# Designing a minibinder for a LysR family regulator

Target, a LysR family transcriptional regulator from Gammaproteobacteria: MSSKKILQEPAARYFLEVVRSGSISEAASRLNVASSAISRQIAKLEASLDTLLFERTARGMQPSAAGELLAAYALRVQMDSDRLFR

Starting binder, 63 residues: MSEEEEAVARALEYFIEWLMEKKGMSVIEALKRMARFVQEARRDGDDPTLEEAIEMFVEEMAA

Co-folded model of the target and the binder:
Amino acid sequence: MSSKKILQEPAARYFLEVVRSGSISEAASRLNVASSAISRQIAKLEASLDTLLFERTARGMQPSAAGELLAAYALRVQMDSDRLFR
Amino acid sequence: MSEEEEAVARALEYFIEWLMEKKGMSVIEALKRMARFVQEARRDGDDPTLEEAIEMFVEEMAA
């Protein structure tokens, strides 16, 4: 029961929504959850990776290098999970 | 997800599993090492795509 647990529900869904929307508050609105719940899950991911997943840029909140890699990995993990339900 | 994005995600998962099997790394360690590699490349003025960064890191770890 290892490193794949880092992306267990709801962490993957929350993280990917922030990536897609560019904002924790917008992601919270789209998912109909509290912003603090999303912030907590992102903080747990950052602690596990010992790095930040987002940066402030001229374009706003954008994924860091770790954020980009985690997003690609999270999408793949979600696809595998969907296959297992079949 | 586009066909290209799916291919990149599949390659990343495959390479992470290879690192776990052959080098004894966790998923977390593999992602941390790869992210650091990309960050250093970007600091040096490069701007690799995600696919290019994965390829470069794979070549380094295979050496």

The site is a largely helical surface running from target A65 to D80, flanked by target S3, I6 and L49. All structures here are computed, and each edit's effect is inferred from those predictions rather than measured. Edits are always to the binder, and each round is compared with the working design, the best so far.

## The face around target R76 and L69

Round 1. Binder E13 forms a salt bridge with target R76 but lies near the like-charged D80. How does predicted binding shift, if at all, with E13H?

Prediction: It hardly shifts, and E13 stays. Histidine packs against target Y73 and R76 and hydrogen-bonds to the Y73 backbone, perhaps offsetting the lost bridge.

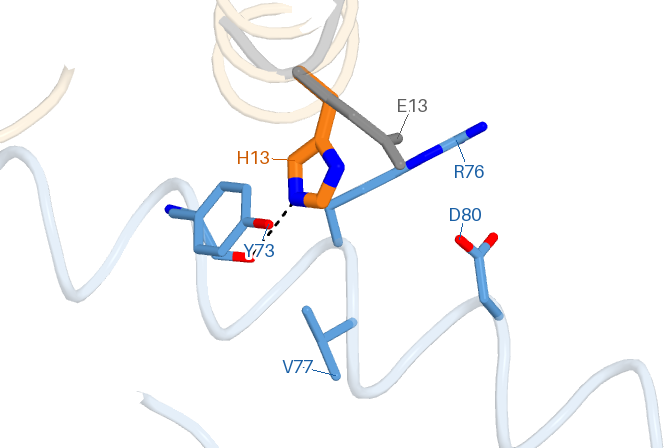
E13H beside target Y73, R76, V77 and D80, with the old side chain gray, the new one orange and target residues blue. In every panel, a dashed line is a polar contact in that particular model; the text follows the consensus of the predictions, so the two can differ.

Round 2. Binder K22 has no stable contact with the target. Is binding predicted to be less tight after K22E?

Prediction: No, about equally tight, and the edit is dropped. Glutamate makes no lasting contact either, so charge here probably matters little.

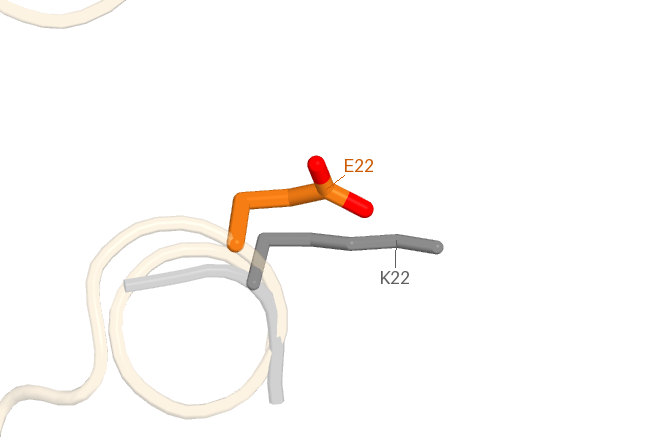
K22E, with no target residue near enough to draw.

Round 3. Binder L50, in helix 3, rests on target L69. Should we expect L50F to leave binding intact or change it?

Prediction: Change it, for the worse, so L50 stays. No reliable bound arrangement emerges, so crowding by the rigid ring is only a guess.

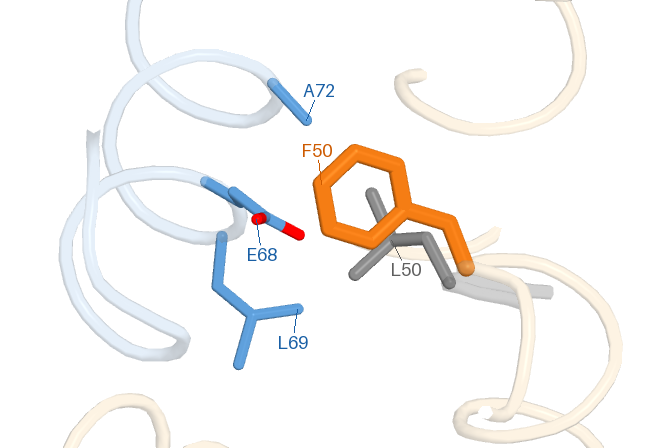
L50F near target E68, L69 and A72.

Round 4. Binder R10 sits near another positive charge, target R76. Would R10W make modelled binding any different?

Prediction: No, essentially the same, and R10 remains. Tryptophan lies against target R76, but binder L31 and M34 lose their contacts, possibly cancelling any gain.

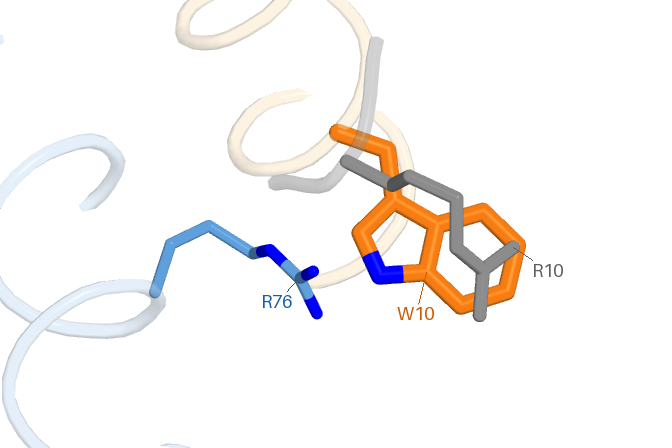
R10W beside target R76.

Round 5. Binder E13 and R42 pair with target R76 and E68, respectively. Binder I28 touches target I6, S48 and L49, and binder K32 also touches L49. How does predicted binding shift with E13Q+I28A+K32R+R42Y?

Prediction: Sharply downward, and the set is discarded. The binder cannot be placed with confidence. Removing salt bridges and hydrophobic bulk together may be too much, but no edit can be singled out.

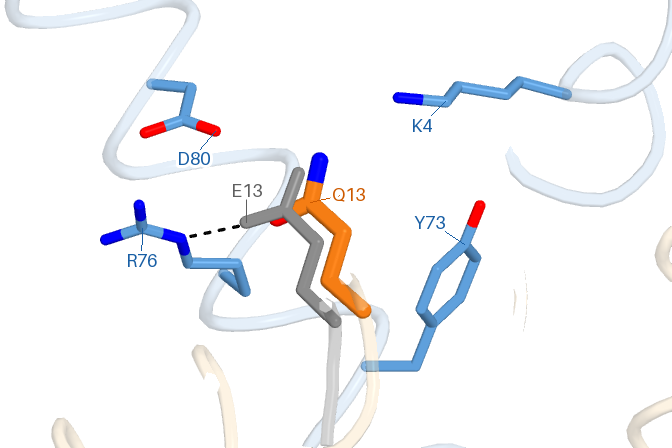
E13Q among target K4, Y73, R76 and D80.

## The helix bearing target Y73, and its flanks

Round 6. Binder L12 touches target L69, A72 and Y73, binder E13 pairs with target R76, and binder V27 meets target S3 and Y73. Is the target predicted to be held less tightly after L12A+E13K+V27F?

Prediction: No, more tightly, and this becomes the working design. A12 only grazes its neighbours, while K13 bridges to target D80 and lies along Y73, R76 and V77. F27 extends to target I6 and L70, and binder E17 gains a hydrogen bond to target Y73. Matched charge and fuller hydrophobic packing plausibly help, though their shares are unknown.

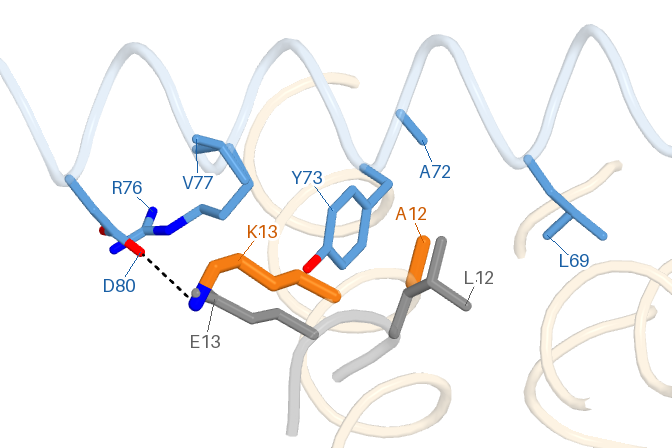
E13K and L12A facing target L69, A72, Y73, R76, V77 and D80.

Round 7. Binder E6 now contacts target M79 and pairs with R83, binder A9 touches target A72 and R76, and binder I28 touches target I6 and L49. Should we expect E6L+A9M+I28A to preserve binding or change it?

Prediction: Change it, for the better, and all three carry forward. L6 keeps target M79, A28 keeps target L49, and M9 spreads across target A72, L75, R76 and M79. Methionine's flexible, nonpolar chain may cover enough surface to outweigh the lost salt bridge.

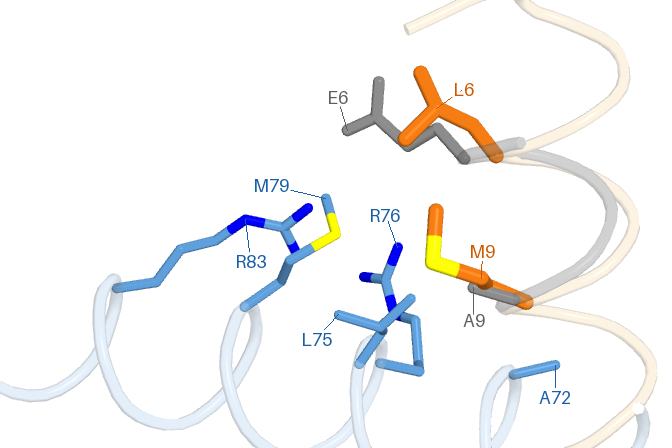
A9M and E6L near target A72, L75, R76, M79 and R83.

Round 8. Binder A7, in helix 1, makes no lasting target contact. Would A7R alter modelled binding?

Prediction: Yes, it is stronger, and R7 is kept. Arginine has no persistent contact either, so the contacts do not explain the gain.

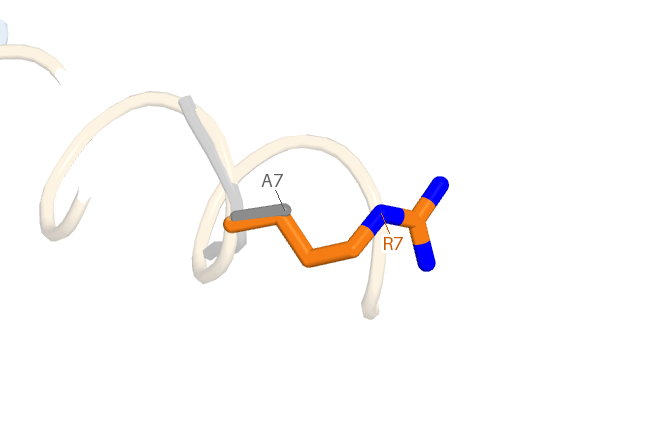
A7R, with no target residue close enough to show.

Round 9. Binder R10 lies against target R76, and binder Q39 against target A65. Binder K32 pairs with target D50, touches T51 and hydrogen-bonds to the L49 backbone. How does predicted binding shift with R10E+K32R+Q39E?

Prediction: It barely moves, and the edits are dropped. R32 keeps the hydrogen bond but not the bridge. E10 only brushes target R76, while E39 sits near target E55, perhaps trading one charge repulsion for another.

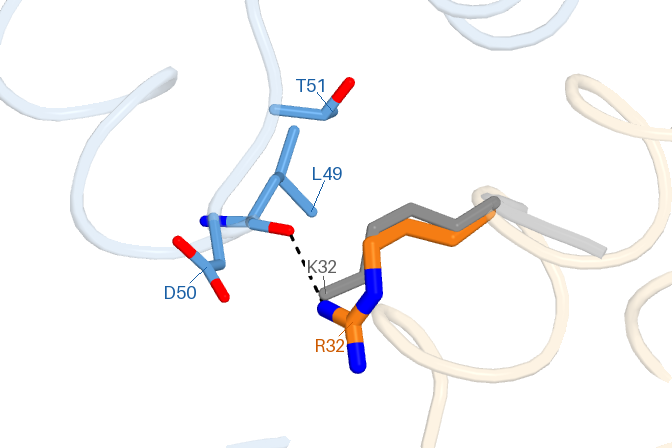
K32R beside target L49, D50 and T51.

## Hydrophobic contacts with target A65 and Y73

Round 10. Binder V38, in helix 2, rests on target A65. Is predicted binding less tight after V38A?

Prediction: Yes, much less tight, so V38 stays. Alanine scarcely reaches target A65. Opposite so small a residue, valine's branches probably supply the bulk that closes the gap.

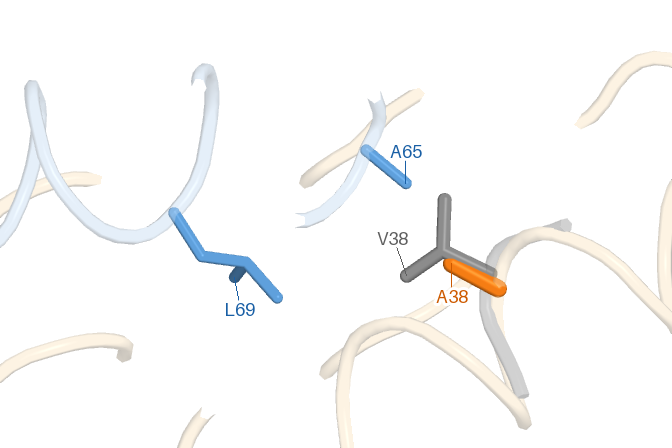
V38A near target A65 and L69.

Round 11. Binder I16 packs against target Y73, binder K32 holds the target's L49–T51 stretch, and binder R33 has no regular contact. Should we expect I16G+K32R+R33Y to leave binding intact?

Prediction: No, it changes greatly for the worse, and the set is rejected. G16 loses target Y73, Y33 finds no partner, and both R32 and binder K13 lack their bridges to the target. Glycine, which offers no side chain and destabilizes helices, is a plausible cause.

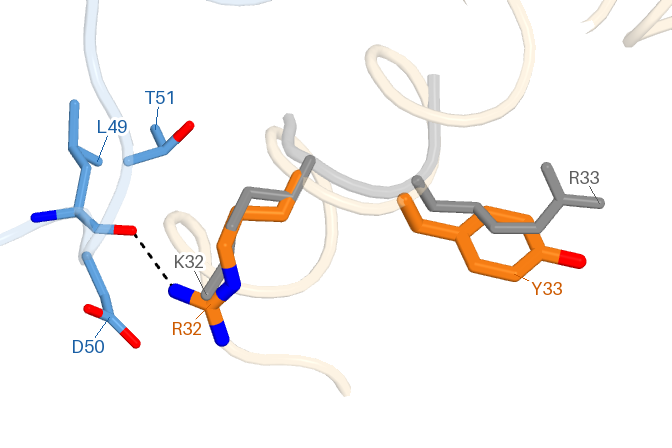
K32R and R33Y near target L49, D50 and T51.

Round 12. Binder R10 neighbours target R76, binder K13 pairs with target D80, binder I16 touches target Y73, and binder L50 touches target E68 and L69. Would R10D+K13I+I16W+L50N alter modelled binding?

Prediction: Yes, it is far weaker, and none is kept. D10 bridges to target R76 and W16 adds target L69 and L70, but I13 retains only target Y73 and N50 loses contact. The losses, including binder M9's hold on target R76 and M79, apparently outweigh the gains.

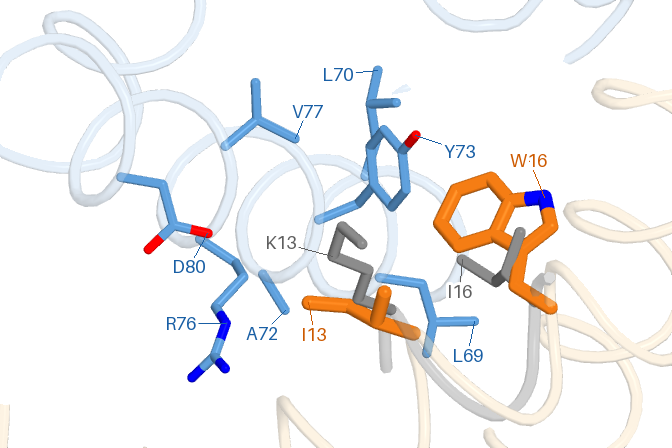
K13I and I16W facing target L69, L70, Y73, R76 and D80.

Round 13. Binder M1 grazes target M79, binder I16 meets target Y73, and binder K32 pairs with target D50. How does predicted binding shift with M1F+I16F+K32R?

Prediction: Downward, so the working design stands. F1 packs against target L75 and M79, and F16 against target Y73. However, R32 forms no bridge and binder E17 loses target Y73, suggesting that larger side chains can unsettle useful polar contacts.

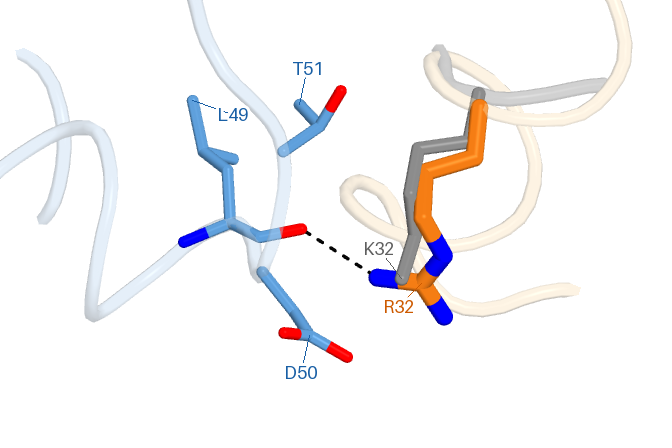
K32R alongside target L49, D50 and T51.

Round 14. Binder I16 lies against target Y73. Is predicted binding less tight after I16G alone?

Prediction: Yes, far less tight, and I16 stays. The contact disappears, and binder L6 and M9 lose target M79 and A72, respectively. Isoleucine likely helps seat helix 1, and its removal could by itself account for round 11.

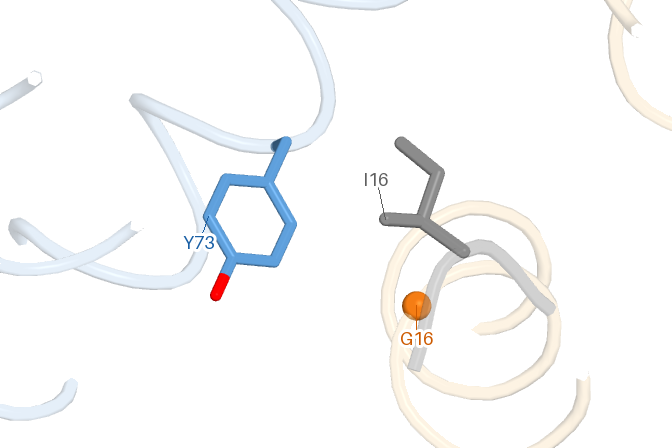
I16G beside target Y73.

## The target's L49 edge and central helix

Round 15. Binder M1 brushes target M79, binder A28 touches target L49, and binder D46 and V58 have no stable target contacts. Should we expect M1H+A28R+D46G+V58S to preserve binding or change it?

Prediction: Change it, for the better, giving a new working design. H1 grazes target L75, R28 still meets target L49, and G46 and S58 stay out of contact. Binder K32's hydrogen bond moves to the target D50 backbone. These small differences offer no clear explanation.

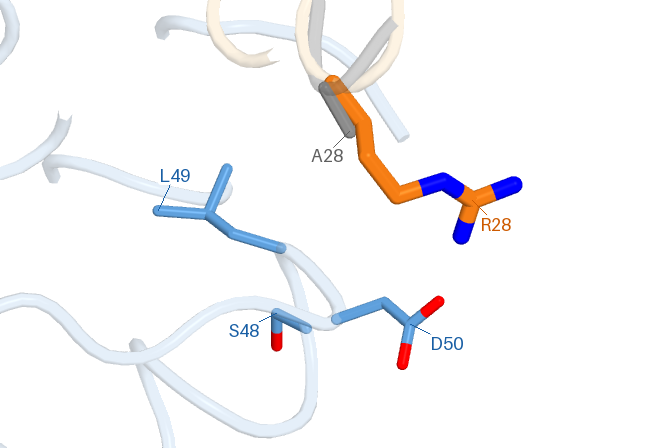
A28R near target S48, L49 and D50.

Round 16. Binder K13 pairs with target D80, binder R28 touches target L49, and binder L50 touches target E68 and L69. Would K13Y+R28W+L50F alter modelled binding?

Prediction: Yes, it is much weaker, and the edits are discarded. W28 adds target I6 and S48, and F50 keeps its partners, but Y13 loses target V77 and D80. The missing bridge may contribute, as may L50F, which was unfavorable alone earlier.

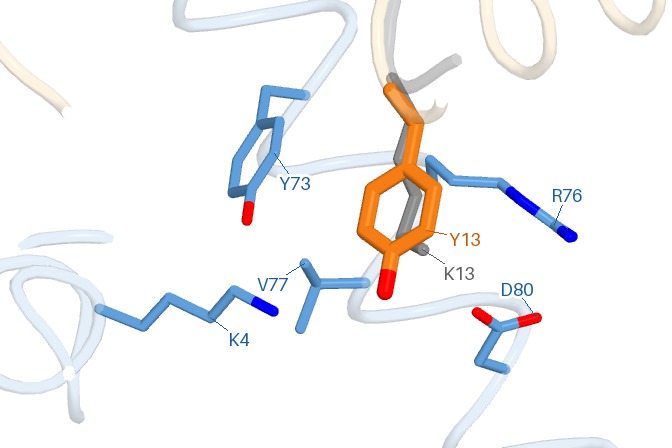
K13Y among target K4, Y73, R76, V77 and D80.

Round 17. Binder I16 and E17 both pack against target Y73, with E17 also hydrogen-bonding to it. Binder T49, in a loop, has no lasting contact. How does predicted binding shift with I16G+E17D+T49P?

Prediction: Steeply downward, and none is retained. D17 keeps the hydrogen bond, G16 scarcely meets target Y73, and P49 stays out of contact. Binder M9 slides toward target E68 and L69, consistent with glycine again unseating helix 1.

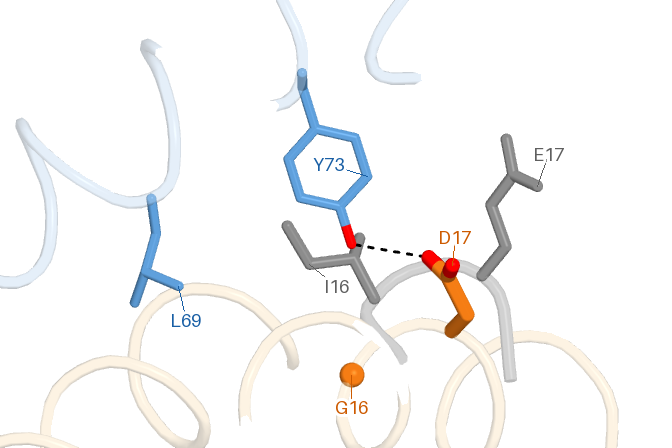
E17D and I16G near target L69 and Y73.

Round 18. Binder M9 spans target A72, L75, R76 and M79, binder E17 hydrogen-bonds to target Y73, and binder K32 pairs with target D50. Is predicted binding less tight after M9E+E17W+K32H?

Prediction: Yes, less tight, so the set is dropped. E9 loses target M79, W17 loses contact, and H32 keeps backbone hydrogen bonds without the bridge. Charge on a largely nonpolar patch and the missing polar contacts could each contribute.

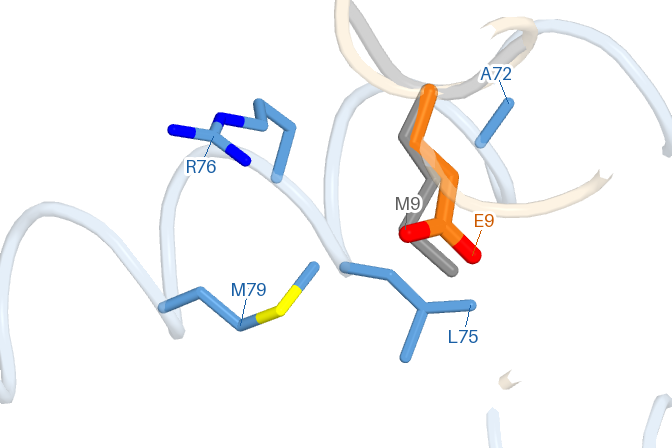
M9E facing target A72, L75, R76 and M79.

Round 19. Binder K13 pairs with target D80, and binder Q39 touches target A65. Binder F27 and L31 share target L49 and L70, with F27 also reaching target S3, I6 and Y73, and L31 reaching L69. Should we expect K13R+F27H+L31I+Q39R to leave binding intact?

Prediction: No, it worsens greatly, and the working design stands. R13 preserves lysine's contacts, and R39 just brushes target A65. H27 hydrogen-bonds to target Y73 but loses I6, L49 and L70, while I31 touches only target A66. Lost hydrophobic packing is the likeliest reason.

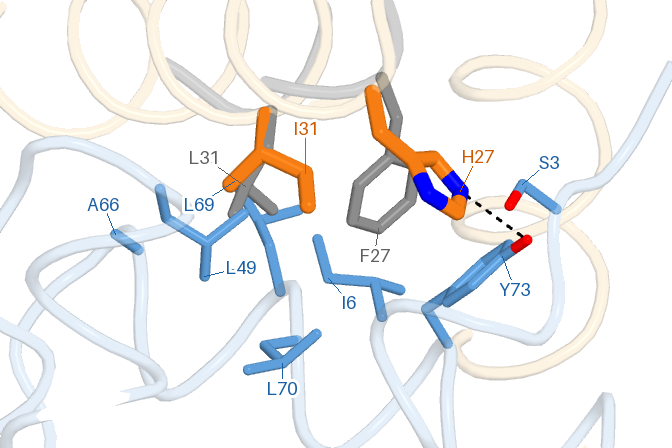
F27H and L31I among target S3, I6, L49, A66, L69, L70 and Y73.

## What the target wants

The best design comes from round 15 and also carries the edits of rounds 6, 7 and 8, with position 28 ending as arginine. Its interface is confidently modelled, and its predicted binding is far stronger than the starting binder's.

Final binder: HSEEELRVMRAAKYFIEWLMEKKGMSFREALKRMARFVQEARRDGGDPTLEEAIEMFSEEMAA

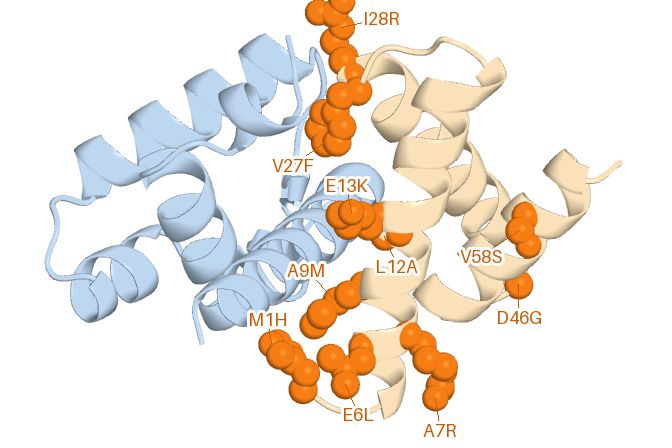
The final complex, with the target pale blue, the binder pale orange and side chains that differ from the start as orange spheres.

The predictions favor a hydrophobic centre. Single edits support binder I16 against target Y73, binder V38 against target A65 and, less strongly, binder L50 against target L69. Combined edits suggest flexible, nonpolar M9 across target A72, L75 and M79, and F27 with L31 over target L49 and L70.

Around that centre, the favored design pairs binder K13 with target D80, binder K32 with target D50 and binder R42 with target E68, while binder E17 hydrogen-bonds to target Y73. None was tested alone in that design. Binder R7 is also favored, for reasons unknown.

The predictions argue against glycine at binder position 16, alanine at 38 and phenylalanine at 50, and more tentatively against polar replacements at 9 and 27. Added bulk appears unhelpful when it costs existing packing or charge pairs.